# Nanobody variants against a bacterial MIP18 family-like domain-containing protein

The target is a bacterial MIP18 family-like domain-containing protein.

Target sequence: MTEQTPNIELKEEQVIEAIKQVHDPEIPVNIYELGLIYEINIYPVNNVHILMTLTSPSCPAAELIPGQVESSVRAIEGVNDVQVELTFDPPYSTDRMTEAAKLTLGFL

Starting nanobody, numbered sequentially along the chain: QLQLVESGGGLVQAGGSLRLSCTASGSTHSMGWFRQGPGKEREFVAVIFFRSGITYYVDSVKGRFTISRDNAKNTLYLQMNSLKSEDTAVYYCAAPRVKKILSYYWGKGTRVTVSS

A model of the two together, with the target as the first chain:
């Protein structure tokens, strides 16, 4: 195989919008606004790495959310590979929420 | 604070080989190599993800460079074969910071000069 795939330049904003489609099953805010995403890296050619956390290590969503992130990002046209890595270092803090998320959840 | 110390740079003839090393002071989820050639911006070379073992390379080094890690020594390697003059650069070891904004811990760099 010597054919180059079409060179669709993947932008970080496209990945962010895909991640915003994913919600915590018990919290009515998408996971990006919750501050669960620590890193988004895009490597040649459109290989995506996402480092993320959950609100706690014992969260029942630990089995669900990373797979939903992978599926949502993989659906972007032109994405080659997607690796979603879960970490709790550093631990999650509610300070990471957007102002909109804090308002929705009643922290403000 | 993660500290990264590179070594192994030097002068090498085109077609030759060189092995770079980077020792990290603590744990990280991945490590990689970047380089900056004369008058150029810093560019990605290679990365390895420690848990999965997956690697990515910039196209210009595929088949010639191999990134690897010695878990026991917390040491990252870059084996560079079939070196070309365009590989001349300062090579930097890098590890992502776990922060909201994309950022890296960087080493001081090690110079590689490929003579023709």
């Amino acid at each position: 195989m010597t054919e180059q795939t079409p060179n669709i330049e993947l932008k970080e904003e496209q990945v962010i919008e895909a991640i915003k489609q994913v919600h915590d099953p018990e919290i009515p805010v998408n996971i990006y606004e919750l501050g669960l995403i620590y890193e988004i890296n895009i490597y040649p050619v459109n290989n995506v790495h996402i480092l993320m956390t959950l609100t706690s290590p014992s969260c029942p969503a630990a089995e669900l959310i990373p797979g939903q992130v992978e599926s949502s990002v993989r659906a972007i046209e032109g994405v080659n590979d997607v690796q979603v890595e879960l970490t709790f270092d550093p631990p999650y803090s509610t300070d990471r929420m957007t102002e909109a998320a804090k308002l929705t959840l009643g922290f403000l | 604070q993660l500290q990264l110390v590179e070594s192994g740079g030097g002068l090498v003839q085109a077609g030759g080989s060189l092995r770079l090393s980077c020792t990290a002071s603590g744990s990280t989820h991945s490590m990689g190599w970047f380089r900056q050639g004369p008058g150029k911006e810093r560019e990605f070379v290679a990365v390895i993800f420690f848990r999965s073992g997956i690697t990515y390379y910039v196209d210009s080094v595929k088949g010639r460079f191999t990134i690897s890690r010695d878990n026991a020594k917390n040491t990252l390697y870059l084996q560079m074969n079939s070196l070309k003059s365009e590989d001349t650069a300062v090579y930097y070891c890098a590890a992502p910071r776990v922060k909201k904004i994309l950022s890296y811990y960087w080493g001081k760099g090690t110079r590689v000069t490929v003579s023709s």

All structures and outcomes here are computed predictions, with no experiment to support them.

## The target's strands and their edges

The first step puts tyrosine in place of binder Phe49 and comes out behind the starting design in the prediction. The phenylalanine lies against target Tyr43 and His49, whereas the tyrosine variant cannot be placed reliably on the target. The added hydroxyl may be hard to accommodate among these rings. The starting design remains the incumbent, the best design so far.

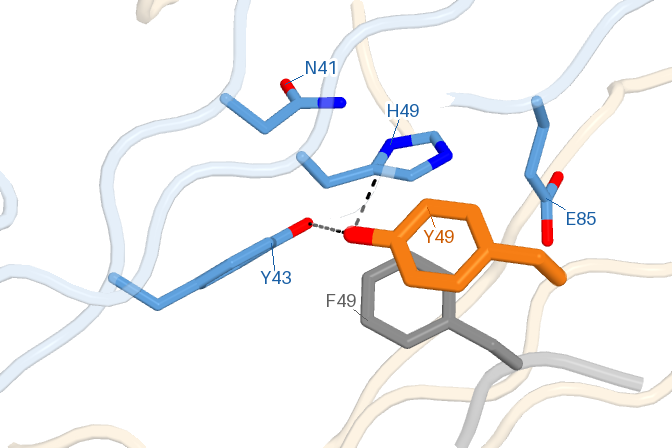
Tyrosine (orange) in place of binder Phe49 (gray), with target Asn41, Tyr43, His49 and Glu85 in blue. Each close-up shows one of several predicted models, with close polar atoms joined by dashes; some don't hold up in repeat predictions, and the text doesn't count them.

With glycine in place of binder Leu102, predicted affinity is much higher. The leucine, in the nanobody's CDR3 loop, only grazes target Glu12 and Ile40, and the glycine has no consistent contact, so direct interactions do not explain the gain. Removing the side chain may relieve crowding or let the loop bend more favorably. This variant becomes the incumbent.

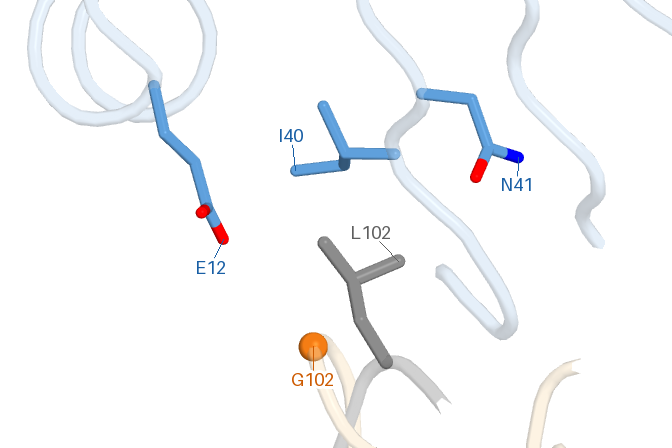
Glycine in place of binder Leu102, with target Glu12, Ile40 and Asn41.

Valine in place of binder His29 is predicted to be very harmful. In the incumbent, the histidine rests on target Leu51, Thr87 and Asp89 and forms a hydrogen bond to the backbone of Asp89. The valine variant has no dependable binding mode, plausibly because a short, nonpolar side chain can reproduce neither the ring's packing nor its hydrogen bond. His29 stays.

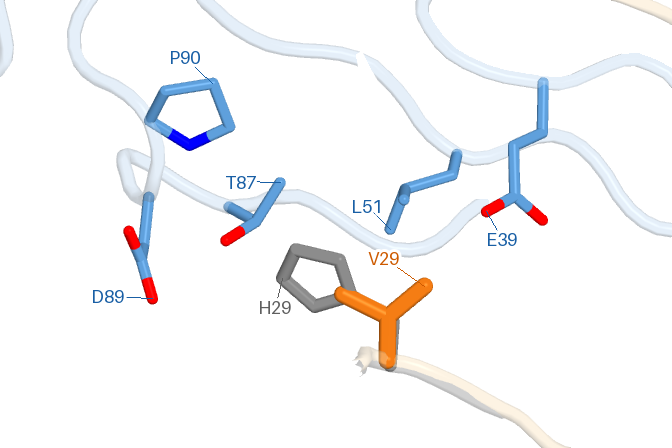
Valine in place of binder His29, overlaid on the earlier design's pose, with target Leu51, Thr87 and Asp89.

The next step places isoleucine at binder position 98 in place of valine, and the modelled interface improves. Both side chains sit against target Tyr38 and Pro90, while nearby binder Ile101 gains a contact with target Ile40. Isoleucine keeps valine's branch next to the backbone and adds a carbon, which may fill this hydrophobic patch better and help seat the loop. The mutation is carried forward alongside Gly102.

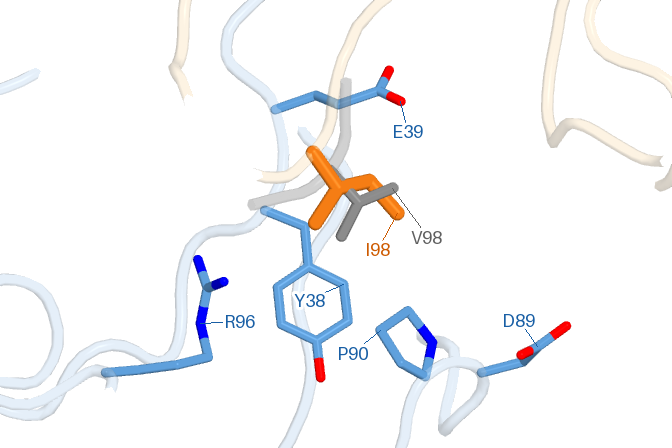
Isoleucine in place of binder Val98, with target Tyr38, Glu39 and Pro90.

## The surface around target Tyr43 and Glu39

Predicted affinity decreases sharply with glutamine in place of binder Tyr56. The tyrosine packs against target Tyr43 and Asn47 and makes a hydrogen bond to target Asp81, but with glutamine the arrangement of the complex becomes uncertain. Glutamine can form hydrogen bonds too, so the result suggests that a flexible polar chain is no substitute for the rigid phenol group. The incumbent is unchanged.

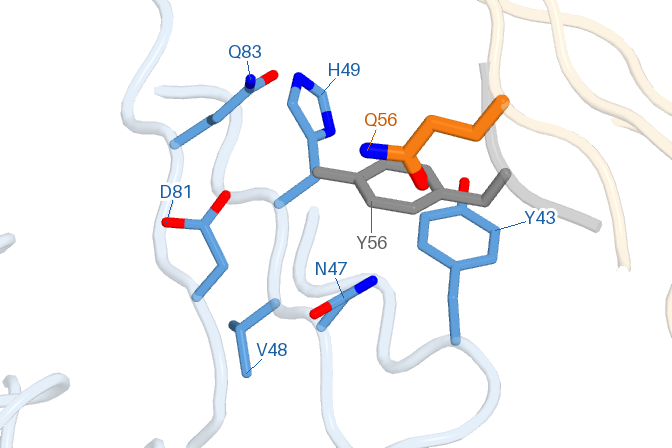
Glutamine in place of binder Tyr56, with target Tyr43, Asn47 and Asp81.

Isoleucine in place of binder Tyr56 comes out far behind in the prediction. No well-defined complex emerges to show what replaces the tyrosine's contacts with target Tyr43, Asn47 and Asp81. Isoleucine offers hydrophobic bulk without a flat ring or a polar tip, and that appears to be insufficient here. The mutation is dropped.

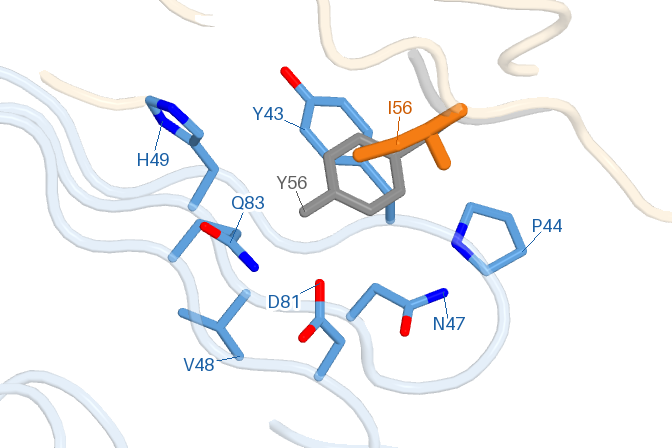
Isoleucine in place of binder Tyr56, overlaid on the earlier design's pose, with target Tyr43, Pro44, Asn47 and Asp81.

With glutamate in place of binder Ser30, the modelled interface deteriorates severely. The serine only brushes target Glu39, yet the glutamate variant has no reliable position on the target. A longer, negatively charged side chain could be repelled by that acidic residue or simply lack room, and this step does not separate the two possibilities. Ser30 is retained.

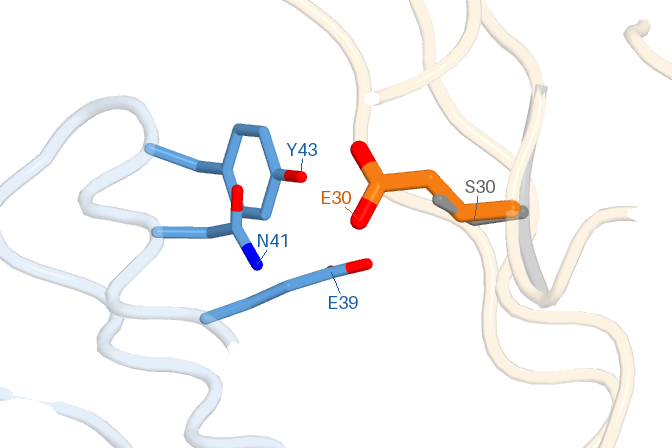
Glutamate in place of binder Ser30, overlaid on the earlier design's pose, with target Glu39, Asn41 and Tyr43.

Phenylalanine in place of binder Tyr56 gives a much lower predicted affinity. It keeps the ring that meets target Tyr43 and Asn47 and lacks only the hydroxyl that reaches target Asp81, but the variant does not dock convincingly. The hydroxyl therefore seems important, although this does not establish that the bond to Asp81 is the reason. The incumbent keeps its tyrosine.

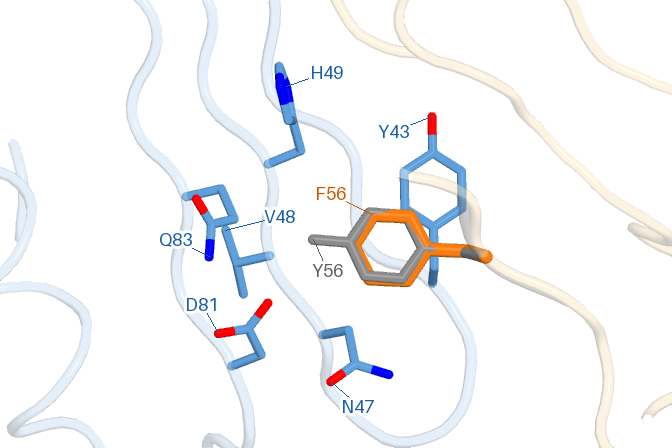
Phenylalanine in place of binder Tyr56, overlaid on the earlier design's pose, with target Tyr43, Asn47 and Asp81.

## The binder's CDR3 loop and position 56

Leucine in place of binder Ile101 is predicted to be harmless, with no clear benefit. The isoleucine contacts target Ile37 and Ile40, whereas the leucine leans on target Glu39. The two side chains are equal in size and similarly hydrophobic, and they appear to trade one packing arrangement for another of comparable value. Ile101 remains in the incumbent.

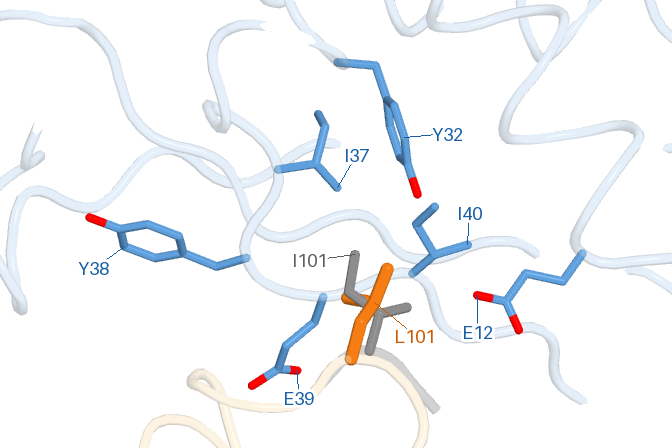
Leucine in place of binder Ile101, with target Glu12, Ile37, Glu39 and Ile40.

With leucine in place of binder Ile98, predicted affinity is essentially unchanged. The leucine preserves the contact with target Pro90 and exchanges target Tyr38 for Glu39. Since isoleucine comes out ahead of valine and level with leucine, hydrophobic size may count for more here than the position of the branch. The leucine is not carried forward.

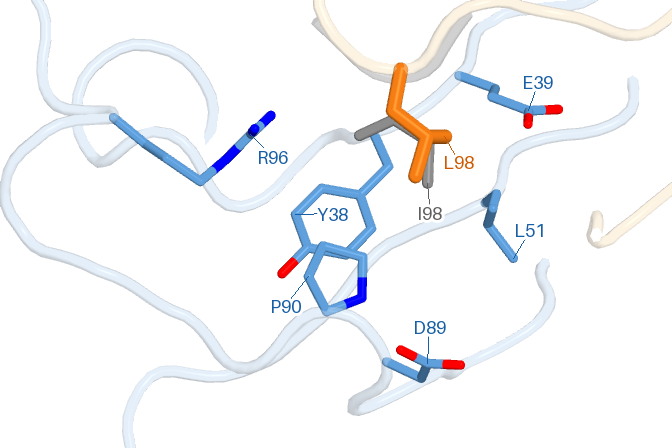
Leucine in place of binder Ile98, with target Tyr38, Glu39 and Pro90.

The following step, asparagine in place of binder Tyr56, is predicted to be strongly harmful. Where tyrosine engages target Tyr43, Asn47 and Asp81, the asparagine variant yields no trustworthy contacts. Its short amide probably lacks both the reach and the packing surface of tyrosine, in line with the result for glutamine. The incumbent stands.

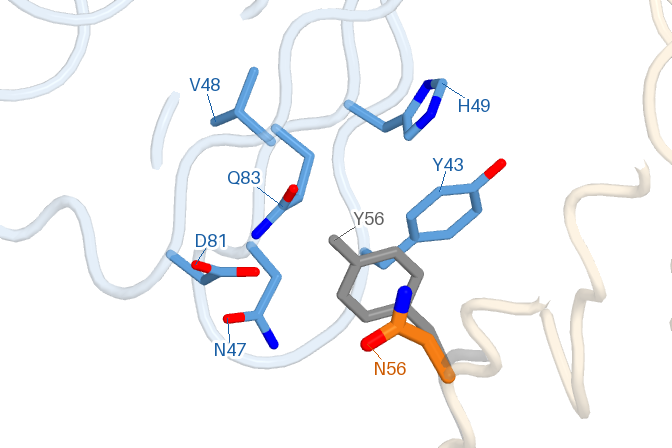
Asparagine in place of binder Tyr56, overlaid on the earlier design's pose, with target Tyr43, Asn47 and Asp81.

Glycine in place of binder Lys99 comes out ahead in the prediction. The lysine has no persistent contact with the target, while the glycine's backbone forms a hydrogen bond with the backbone of target Tyr38. Its neighbors also engage further: binder Ile98 adds target Glu39, and binder Ile101 adds target Glu12 and Glu39. Glycine permits backbone angles that are unfavorable for other residues, which may let the loop settle closer to the target strand. Gly99 joins Ile98 and Gly102 in the new incumbent.

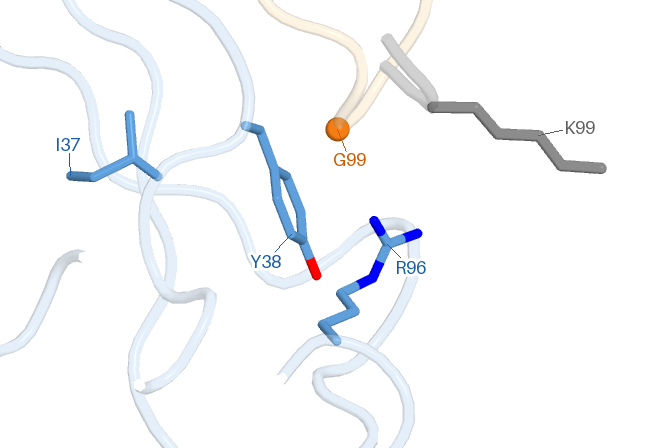
Glycine in place of binder Lys99, with target Ile37, Tyr38 and Arg96.

## The patch at target Leu51, Thr87 and Asp89

With tyrosine in place of binder His29, predicted affinity decreases greatly. The tyrosine still touches target Leu51 and gains packing and a hydrogen bond with target Glu39, but it gives up the histidine's contacts with target Thr87 and Asp89, including the backbone hydrogen bond. Elsewhere, binder Ile101 loses target Glu12, and binder Tyr56 recovers a bond to target Asp81 that the current incumbent lacks. The larger ring seems unable to sit as histidine does, and the new bonds apparently do not compensate. The mutation is set aside.

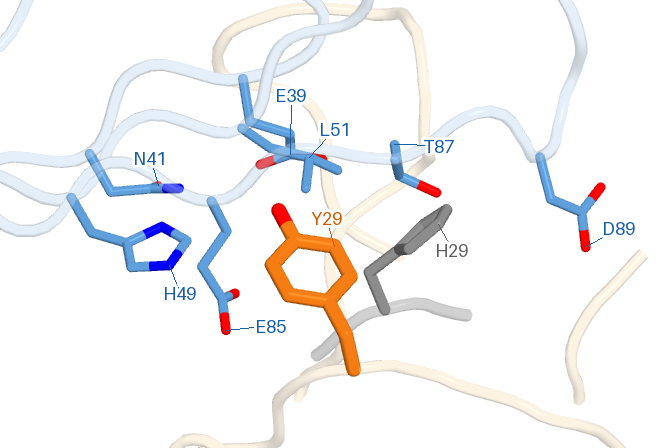
Tyrosine in place of binder His29, with target Glu39, Leu51, Thr87 and Asp89.

Threonine in place of binder His29 falls far behind the incumbent in the prediction. The histidine's fit against target Leu51, Thr87 and Asp89 gives way to a poorly defined complex. Threonine has a hydroxyl for hydrogen bonding but may be too short to span this patch and reach the target backbone. His29 is again retained.

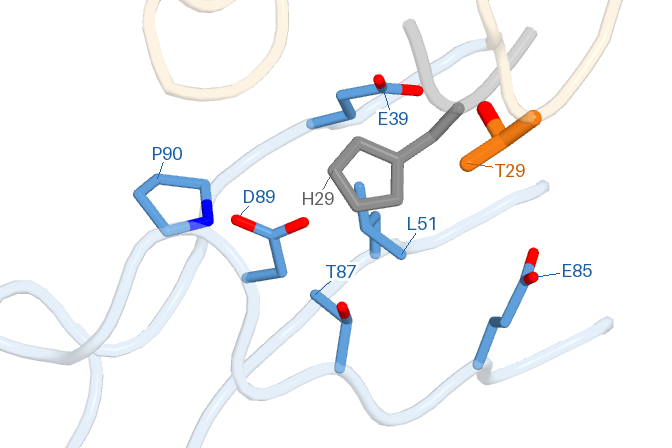
Threonine in place of binder His29, with target Leu51, Thr87, Asp89 and Pro90.

## Binder residues facing target Tyr43

Tyrosine in place of binder Val47 makes the modelled interface deteriorate sharply. Either residue contacts target Tyr43, and the variant even adds a hydrogen bond from the backbone of binder Gly102 to target Glu12, so the contacts do not account for the loss. One possibility is that a bulky ring crowds binder Phe44, Phe49 and Tyr56, which gather around the same target residue. Val47 stays.

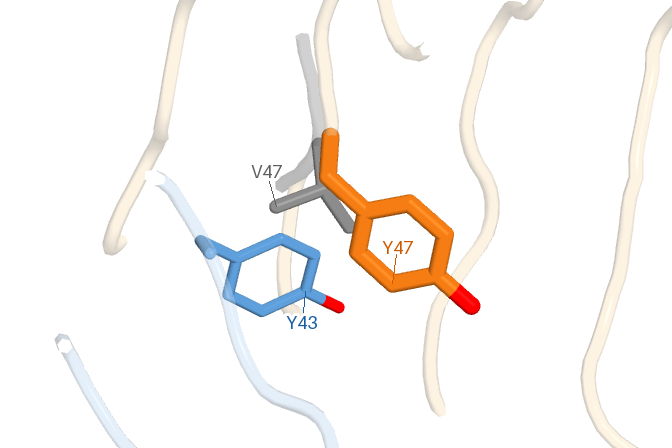
Tyrosine in place of binder Val47, with target Tyr43.

Phenylalanine in place of binder Tyr56, now in the incumbent that carries Gly99, is again predicted to be very harmful. This time the ring stays against target Tyr43 and Asn47, just as tyrosine does, and the backbone of binder Gly102 gains a hydrogen bond to target Glu12. This incumbent shows no bond from Tyr56 to target Asp81, so the contacts leave the penalty unexplained. The hydroxyl appears to matter in both backgrounds, and the mutation is not kept.

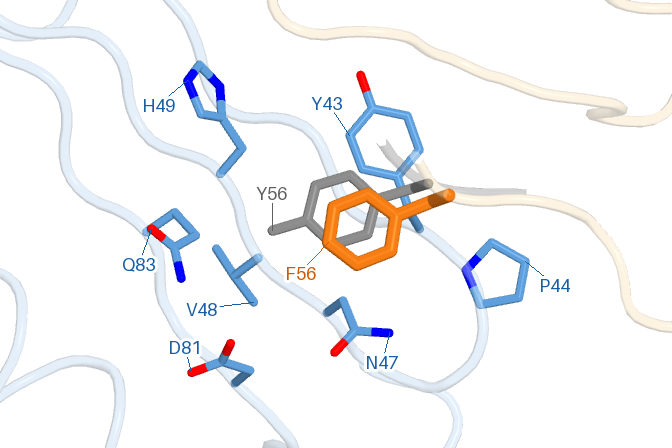
Phenylalanine in place of binder Tyr56, with target Tyr43, Pro44, Asn47 and Asp81.

## The whole interface

The best design of the series has isoleucine in place of Val98 and glycine in place of both Lys99 and Leu102. Its predicted affinity is far higher than that of the starting design, and its interface is modelled with confidence.

Its sequence is: QLQLVESGGGLVQAGGSLRLSCTASGSTHSMGWFRQGPGKEREFVAVIFFRSGITYYVDSVKGRFTISRDNAKNTLYLQMNSLKSEDTAVYYCAAPRIGKIGSYYWGKGTRVTVSS

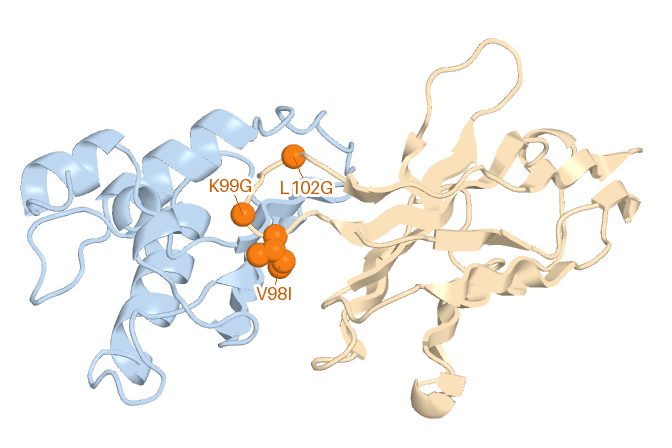
The whole final complex, with the target in pale blue, the binder in pale orange and the mutated binder positions 98, 99 and 102 as orange spheres.

The predictions favor a binder that surrounds target Tyr43 with aromatic and compact hydrophobic side chains, here Phe44, Val47, Phe49 and Tyr56. Binder position 56 calls for tyrosine over glutamine, asparagine, isoleucine and even phenylalanine, whereas tyrosine is disfavored at positions 47 and 49. At binder position 29, histidine covers target Leu51, Thr87 and Asp89 and bonds to the target backbone, and valine, threonine and tyrosine all lower predicted affinity greatly. Binder Ser52 and Tyr104 form hydrogen bonds to target Glu85 and Asn41, respectively, and binder Ile54 rests on target Gln83, although these positions, like Phe44, are not varied.

In CDR3, the predictions favor isoleucine or leucine at positions 98 and 101, facing the target stretch from Tyr38 to Ile40 and nearby Pro90. They favor glycine at positions 99 and 102, where the longer side chains make little contact and a freer backbone may fit better. They argue against glutamate at binder position 30, beside target Glu39, and against judging a variant by added hydrogen bonds alone, since several variants gain them and still come out far behind.